Designing a minibinder against the UPF0200 protein ENF63_00575

The starting design was a 64-residue helical minibinder that laid its first and third helices against a mostly helical surface of the UPF0200 protein ENF63_00575, from the TACK group.

Target sequence: MNCGEKGLPSKKVVGIAGMPGAGKTLAAKIAKEMNFEVVVMGDIVREEAKKRGLAPNPENLGKLMLQMREKEGPAVIAKKCIPKIEEAKTDIVIVDGVRSLHEVKEFRRFFPNFIILAVHASPKTRFERLFKRKRSDDPEKWATFLERDMRELKVGLGHVIALADQLIVNEGSKAEFEEKVRDFLRKVIKDG

Starting binder sequence: NSEAFAALMEEYLEMMQEFLEDARADGTITEEQLKKLEKLLKAFENNPAEGFEEFLDIFMELFQ

Predicted starting complex, target first:
């Protein structure tokens, strides 16, 4: 690393945040279709689970994610993502799964052009999408949904969503949401 | 900013209240636990930075 005199252009990094069922996965899929490189923060946890010989089910991954943050600090997953973002071939990189302001702060230390896109839908809408049921039809799935949401809030996801630079509300049709995501990404290309 | 966080958390208030009422009705929580959680929810509603962490800790225990 001997080119300290030459300013390197900073990558444009877009972090995607959203509660389960809000549409974050579809937004990331659209980004891939539009040839954005996508770094998935959850992959850091899956890699760690594999290293430890843990089955990569939702319960194990959720517990491991909390354990990693507790042991190595709240920005640990973001810190492990930074080399992957730097190694990306494109100048614009999508980071899927930002969950806390600690992670945002860490990303902004390395990427001054870091922005947050929040994808939001109400808890009722998200439950119905995830379970294809109303709350009253399945109390056990409703309890599971709430536990997951509260875990995400405890990590800090609510603050990330509330302070996002851009917000896409996903309460309407899939087609409407997809177009909003594409419009946002076209703007990122144009601005970057 | 605290206003944006408060607005987000208002979407959860009705859901949390409904969950707590169902938990009381089926005996999952005691009346004492319910009163404590409702007090924290009111503090949270008036100032989202107040009582939020304590509310979450107690609320999460209901899932264990």
């Amino acid at each position: 690393m001997n080119c300290g005199e030459k300013g390197l252009p900073s990558k444009k990094v877009v972090g995607i945040a959203g509660m389960p069922g809000a549409g974050k996965t579809l937004a990331a899929k659209i980004a891939k279709e539009m040839n954005f490189e996508v770094v998935v923060m959850g992959d850091i946890v899956r890699e760690e689970a594999k290293k430890r010989g843990l089955a990569p089910n939702p319960e194990n991954l959720g517990k491991l994610m909390l354990q990693m943050r507790e042991k190595e600090g709240p920005a640990v997953i973001a810190k492990k993502c930074i080399p992957k973002i730097e190694e990306a071939k494109t100048d614009i990189v999508i980071v899927d799964g930002v969950r806390s302001l600690h992670e945002v702060k860490e990303f902004r230390r390395f990427f001054p052009n870091f922005i947050i896109l929040a994808v939001h839908a109400s808890p009722k809408t998200r439950f119905e999408r995830l379970f294809k049921r109303k709350r009253s039809d399945d109390p056990e799935k409703w309890a599971t949904f709430l536990e997951r949401d509260m875990r995400e809030l405890k990590v800090g996801l609510g603050h990330v969503i509330a302070l996002a630079d851009q917000l896409i509300v996903n309460e309407g049709s899939k087609a409407e949401f997809e177009e909003k995501v594409r419009d946002f990404l076209r703007k990122v290309i144009k601005d970057g | 900013n605290s206003e944006a966080f408060a607005a987000l958390m208002e979407e959860y208030l009705e859901m949390m209240q409904e969950f707590l009422e169902d938990a009381r009705a089926d005996g999952t929580i005691t009346e004492e636990q319910l009163k404590k959680l409702e007090k924290l929810l009111k503090a949270f509603e008036n100032n989202p930075a107040e009582g939020f962490e304590e509310f979450l800790d107690i609320f999460m225990e209901l899932f264990q």

All structures and binding effects described here were computed, and none was measured.

Along helix 1, binder F5 and L8 lay near target G158, while Y12 hydrogen-bonded to target R126 and D149. Binder M15 and F19 met target L146, and helix 3 covered target M150 through K154. Each step made swaps in the parent, meaning the best binder so far, and was compared with it.

The first step was M16L+K42A+L56V. Binder M16 had rested on target M150, L56 on target M150, L153 and K154, and K42 had no steady contact. Predicted binding was greatly improved, and this became the parent. L16 reached target L146 as well as M150, while V56 kept M150 and K154. Binder M15 gained target K124 and F19 gained target W142, though F63 lost contacts. More compact side chains may have let the helices settle closer, but no single swap can take the credit.

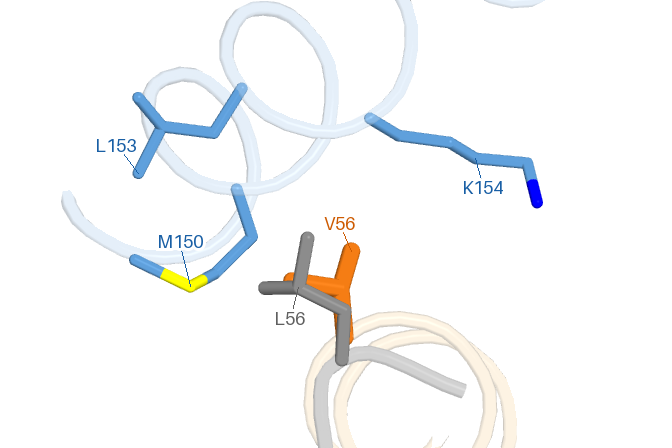
L56V beside target M150, L153 and K154, with the old side chain gray, the new one orange and target residues blue. In every panel, a dashed line is a polar contact in that particular model; some don't hold up in repeat predictions, and the text doesn't count them.

Next, M60L changed a methionine lying against target M150, R151 and K154. The swap was predicted to boost binding and was carried forward. L60 kept the same partners, and the salt bridge from binder E18 to target R135 dropped out of this model. The contacts do not explain the gain, though leucine, being less flexible, may lose less freedom on packing there.

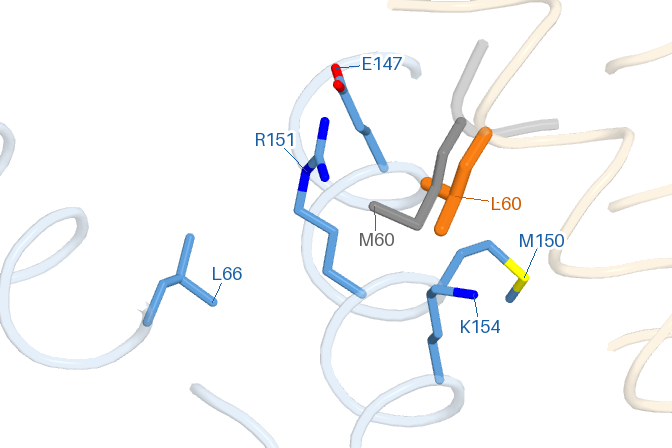
M60L with target M150, R151 and K154 among the surrounding residues.

In F5Y+L62I, binder F5 had touched target G158, H159 and A162, whereas L62 had no lasting partner. The pair was expected to enhance affinity, so both swaps joined the parent. Y5 stayed on G158 and H159 but left A162, I62 remained off the target, and binder F55 picked up target M150. Tyrosine may suit this partly polar edge, or I62 may have adjusted helix 3.

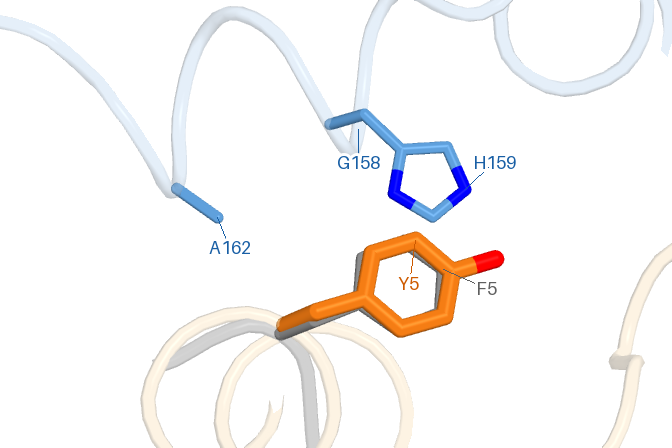
F5Y near target G158, H159 and A162.

A7R+L8M+F63M followed. In the parent, binder L8 sat against target H120, I161 and A162, F63 only grazed target E147, and A7 made no steady contact. The variant was predicted to bind much worse and was dropped. M8 kept the leucine's partners and added target G158, M63 brushed target A143 and E147, and R7 stayed clear. Binder M15 lost target K124. Methionine may fit position 8 less snugly than branched leucine, although this step could not separate the swaps.

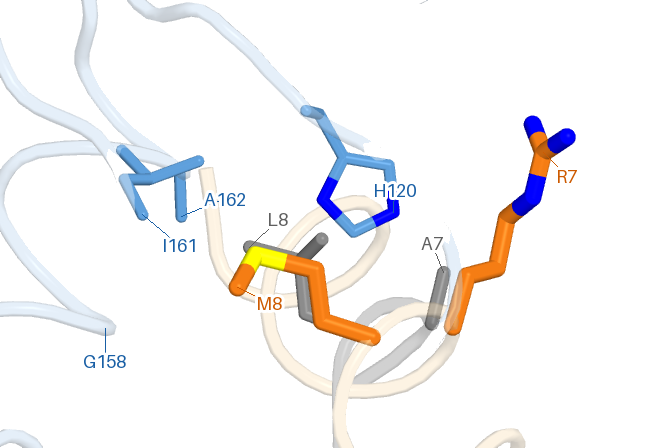
L8M and A7R with target H120, G158, I161 and A162.

A4V+L8M+I29L changed the same leucine together with A4, which lay on target A162, and I29, a loop residue off the interface. Predicted binding was sharply reduced, and the parent stayed. V4 now met target H120 and L167, M8 moved to target H120 and P123, and binder E11 lost its hydrogen bond to H120. This suggests that the start of helix 1 had slid, and new hydrogen bonds from binder N1 to the target backbone evidently did not compensate.

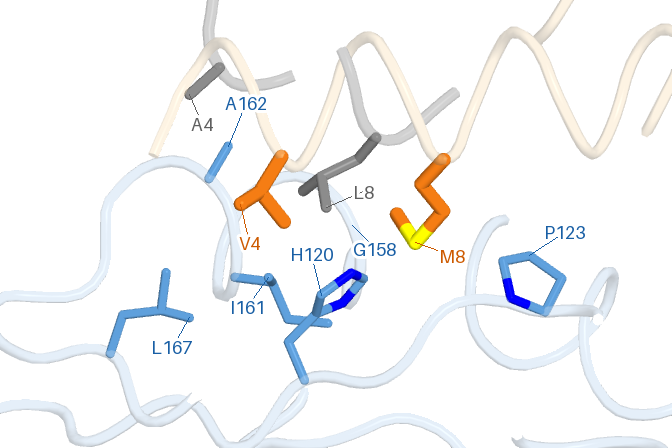
L8M and A4V among target H120, P123, I161, A162 and L167.

N1S altered the binder's first residue, which only skimmed target A162 and L163. Predicted binding was essentially unchanged, and the swap was not kept. Serine made the same faint contacts, so this end probably contributes little.

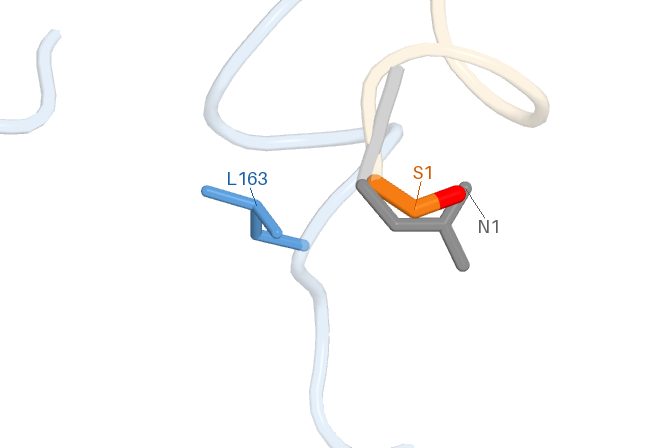
N1S next to target L163.

S2M replaced a serine with no regular target partner. By the model, the variant was about as likely to bind as the parent, which was retained. Methionine found no partner either, so its extra hydrophobic surface apparently went unused.

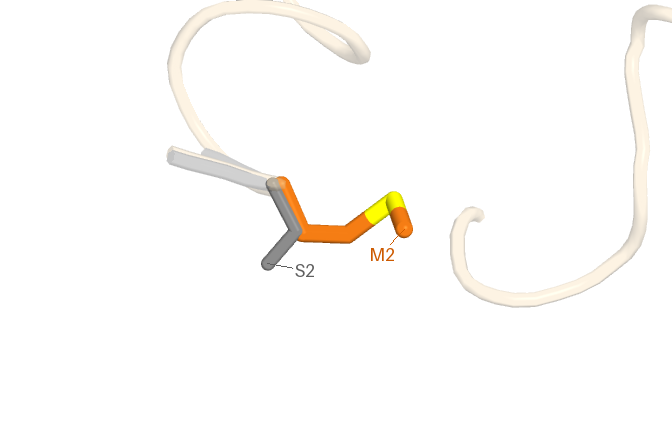
S2M, with no target residue close enough to be drawn.

L8M+E45D paired the leucine on target H120, I161 and A162 with a helix 2 glutamate away from the interface. It was expected to reduce affinity greatly and was discarded. M8 held only H120, and binder A4 lost target A162. With D45 still off the target, the loosened packing at position 8 is the likelier cause, though aspartate can also weaken a helix.

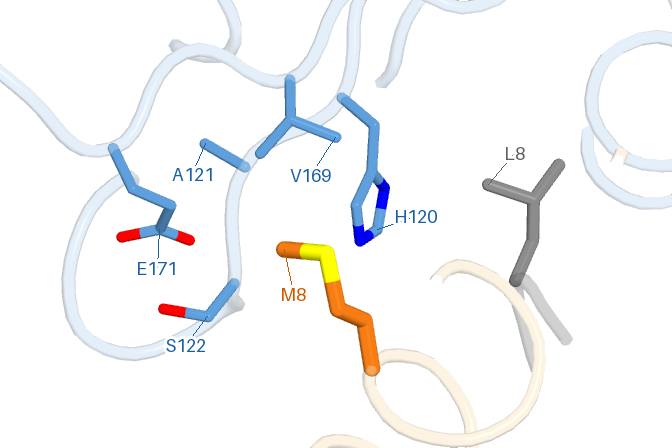
L8M near target H120, A121 and S122, with the old binder laid onto the new pose.

F19L+F52V changed two aromatic residues, F19 on target W142, A143 and L146, and F52 on target L153. The variant was far less likely to bind, by the model, and was set aside. It could not be placed on the target with confidence, so its contacts are unknown. Smaller side chains may have left gaps at the interface or within the binder, and either swap could be responsible.

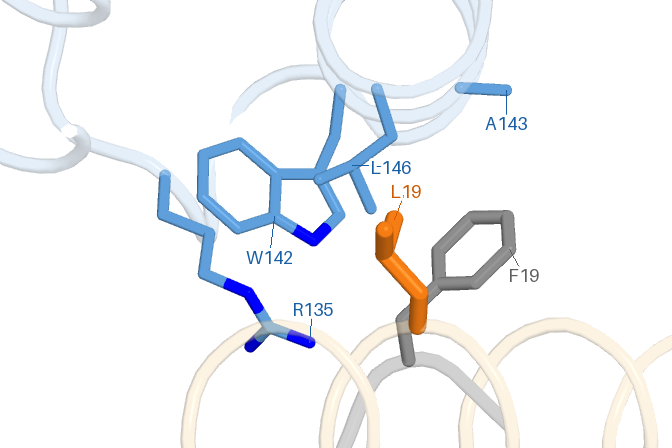
F19L beside target R135, W142, A143 and L146, with the variant laid onto the earlier design's pose.

In N1S+L16F, binder N1 had grazed target A162 and L163, and L16 by now rested on target L146 alone. The pair was predicted to diminish binding markedly and was not adopted. F16 lay on target M150 instead, while binder M15, F19 and F55 lost target K124, A143 and M150, respectively. Since N1S alone had made little difference, the ring probably crowded the center of the interface and displaced its neighbors.

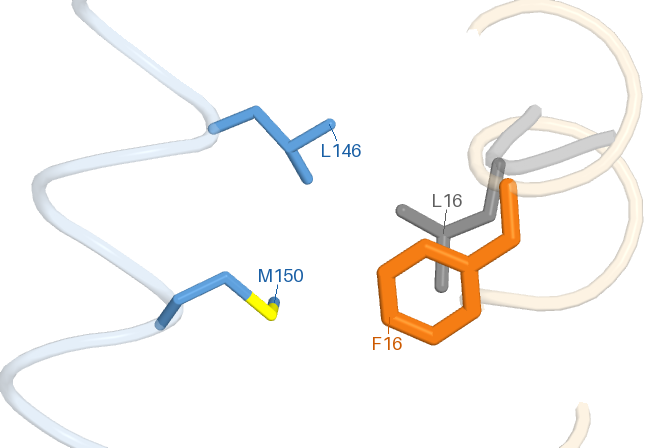
L16F with target L146 and M150.

N1S+A7R+M9L combined the lightly touching N1, the noncontacting A7, and M9, which lay against target L153. Predicted binding stayed about level, and the parent stood. L9 kept L153, S1 and R7 added nothing, and binder L8 lost target A162. Position 9 seems to accept either aliphatic side chain, and A7R now looked an unlikely cause of the earlier loss.

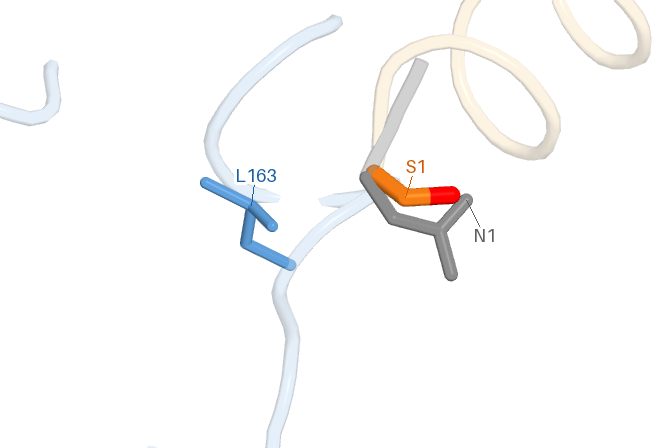
N1S alongside target L163.

N1S+L8M+L16F changed the first residue along with the leucines on target H120, I161 and A162 and on target L146. This binder was predicted to bind far worse and was rejected. S1 lost touch with the target, M8 lay on target G158 and I161, and F16 again took target M150. Binder E11, M15 and F19 all shed contacts, consistent with a poorer fit along helix 1.

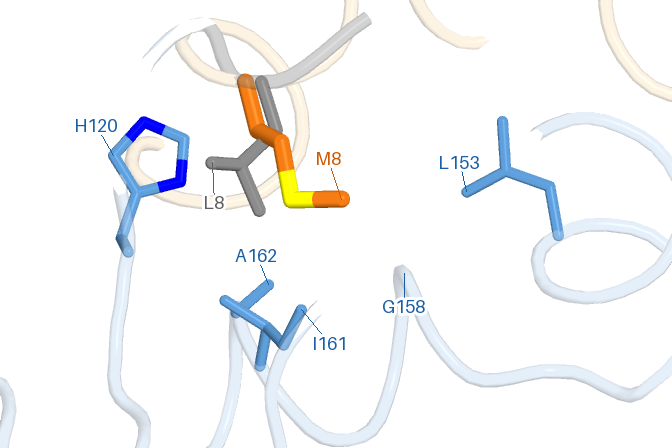
L8M amid target H120, L153, G158, I161 and A162.

N1S+S2M+L16F joined two positions with little or no contact to the leucine on target L146. Predicted binding was again strongly reduced, leaving the parent in place. F16 shifted to target M150, and binder M15 and F55 lost target K124 and M150, respectively. Both terminal swaps had been neutral alone, which again points to the bulk of phenylalanine.

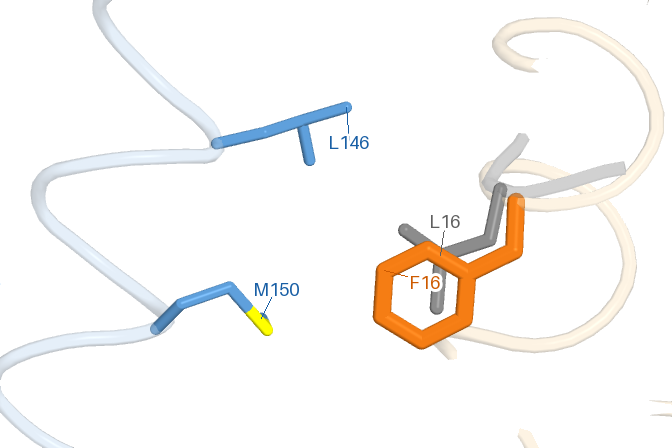
L16F close to target L146 and M150.

S2M+F63M changed the noncontacting serine and the phenylalanine that brushed target E147. The pair was expected to reduce affinity, plainly but less steeply, and was not kept. M63 settled against target A143 and E147, yet binder M15 lost target K124 and F55 lost target M150. Given the result for S2M alone, F63M is the likely cause, perhaps because the ring supports the binder's own packing.

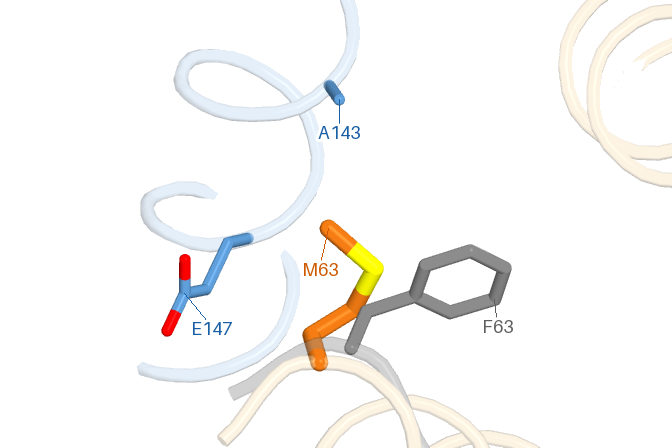
F63M with target A143 and E147.

E18P replaced a helix 1 glutamate that, in the current parent, formed a salt bridge with target R135. It was predicted to diminish binding severely and was dropped. P18 scarcely reached R135, and binder L8 and M15 also lost contacts. Proline removes the charge and lacks the backbone hydrogen that a helix needs. Because an earlier gain had come despite losing this bridge, helix distortion may be the larger problem.

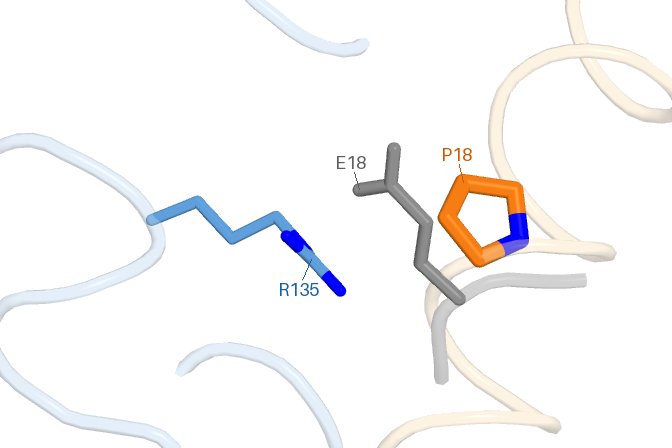
E18P beside target R135.

E11D changed the glutamate that hydrogen-bonded to target H120 and lay against target S122 and P123. The model made this variant much less likely to bind, so E11 stayed. D11 retained only P123, and binder L8 lost target A162. Aspartate has the same charge but is one carbon shorter, so it probably could not reach the histidine.

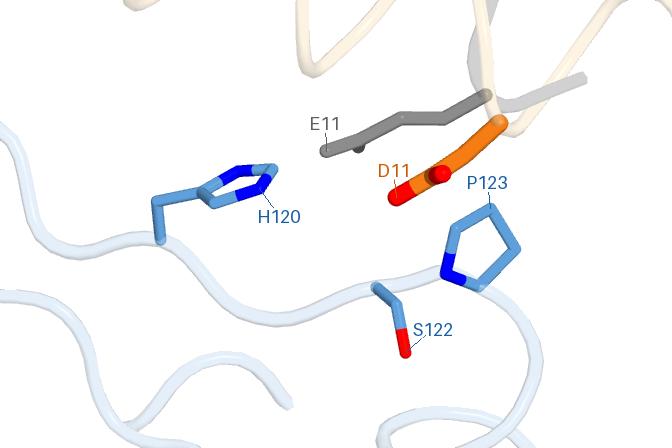
E11D with target H120, S122 and P123.

L8M+D22E changed the leucine on target H120, I161 and A162 and an aspartate paired with target R135. Predicted binding was greatly reduced, and neither swap was kept. E22 preserved the salt bridge, while M8 touched only H120. Methionine at position 8 was never tried alone, but every variant carrying it fared poorly, and its shifting partners suggest that it seats helix 1 less securely.

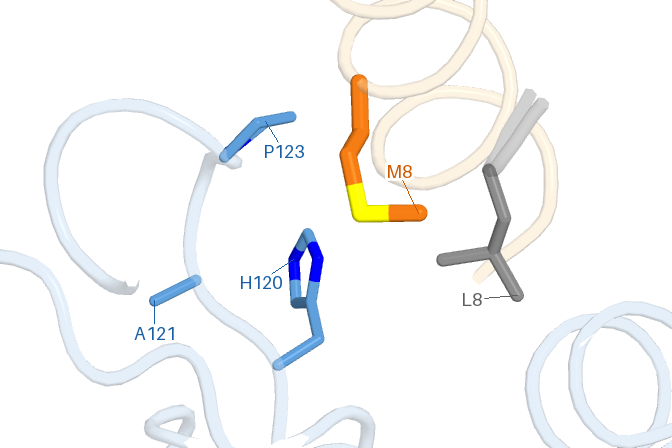
L8M near target H120, A121 and P123, with the old binder laid onto the new pose.

Y5T+F55Q changed the tyrosine on target G158 and H159 and the phenylalanine on target M150. The variant was predicted to bind much worse and was discarded. No reliable arrangement of the complex emerged. Smaller, polar side chains presumably gave up useful packing, though the two effects cannot be separated.

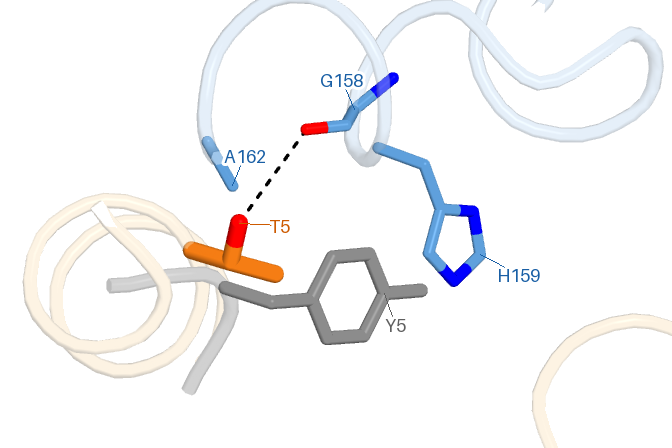
Y5T with target G158, H159 and A162.

The best design overall therefore carried F5Y+M16L+K42A+L56V+M60L+L62I. It was predicted to bind far better than the start, with a confidently modeled interface.

Final binder sequence: NSEAYAALMEEYLEMLQEFLEDARADGTITEEQLKKLEKLLAAFENNPAEGFEEFVDIFLEIFQ

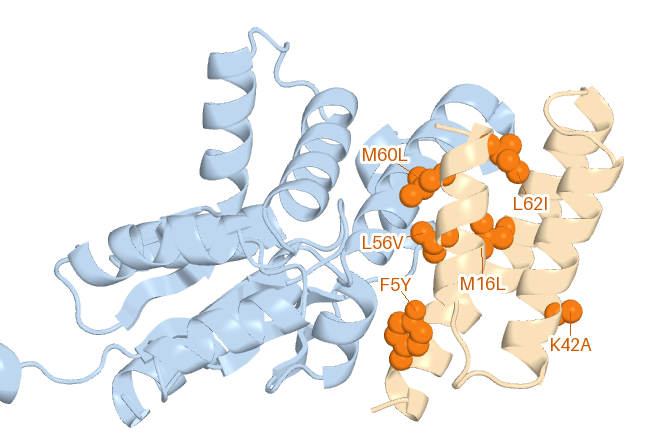
The whole final complex, with the target pale blue, the binder pale orange and side chains that differ from the start shown as orange spheres.

For this target, the predictions favor a close hydrophobic fit over target L146, M150 and L153. The best binder supplied compact aliphatic residues at 16, 56 and 60, methionine at 9 and 15, and phenylalanine at 19, 52, 55 and 59, although most were never tested singly. Toward target G158 through A162, the predictions favor leucine at binder position 8 and an aromatic ring at 5.

The polar contacts to preserve are binder E11, with its full reach to target H120, and binder Y12, hydrogen-bonded to target R126 and D149 but never varied. Acidic binder residues at 18 and 22 face target R135, and D57 pairs with target K154. Binder positions 1, 2 and 7 appear tolerant. The predictions argue against methionine at 8 or 63, phenylalanine at 16, aspartate at 11, proline at 18, and the paired removal of the rings at 19 and 52 or at 5 and 55.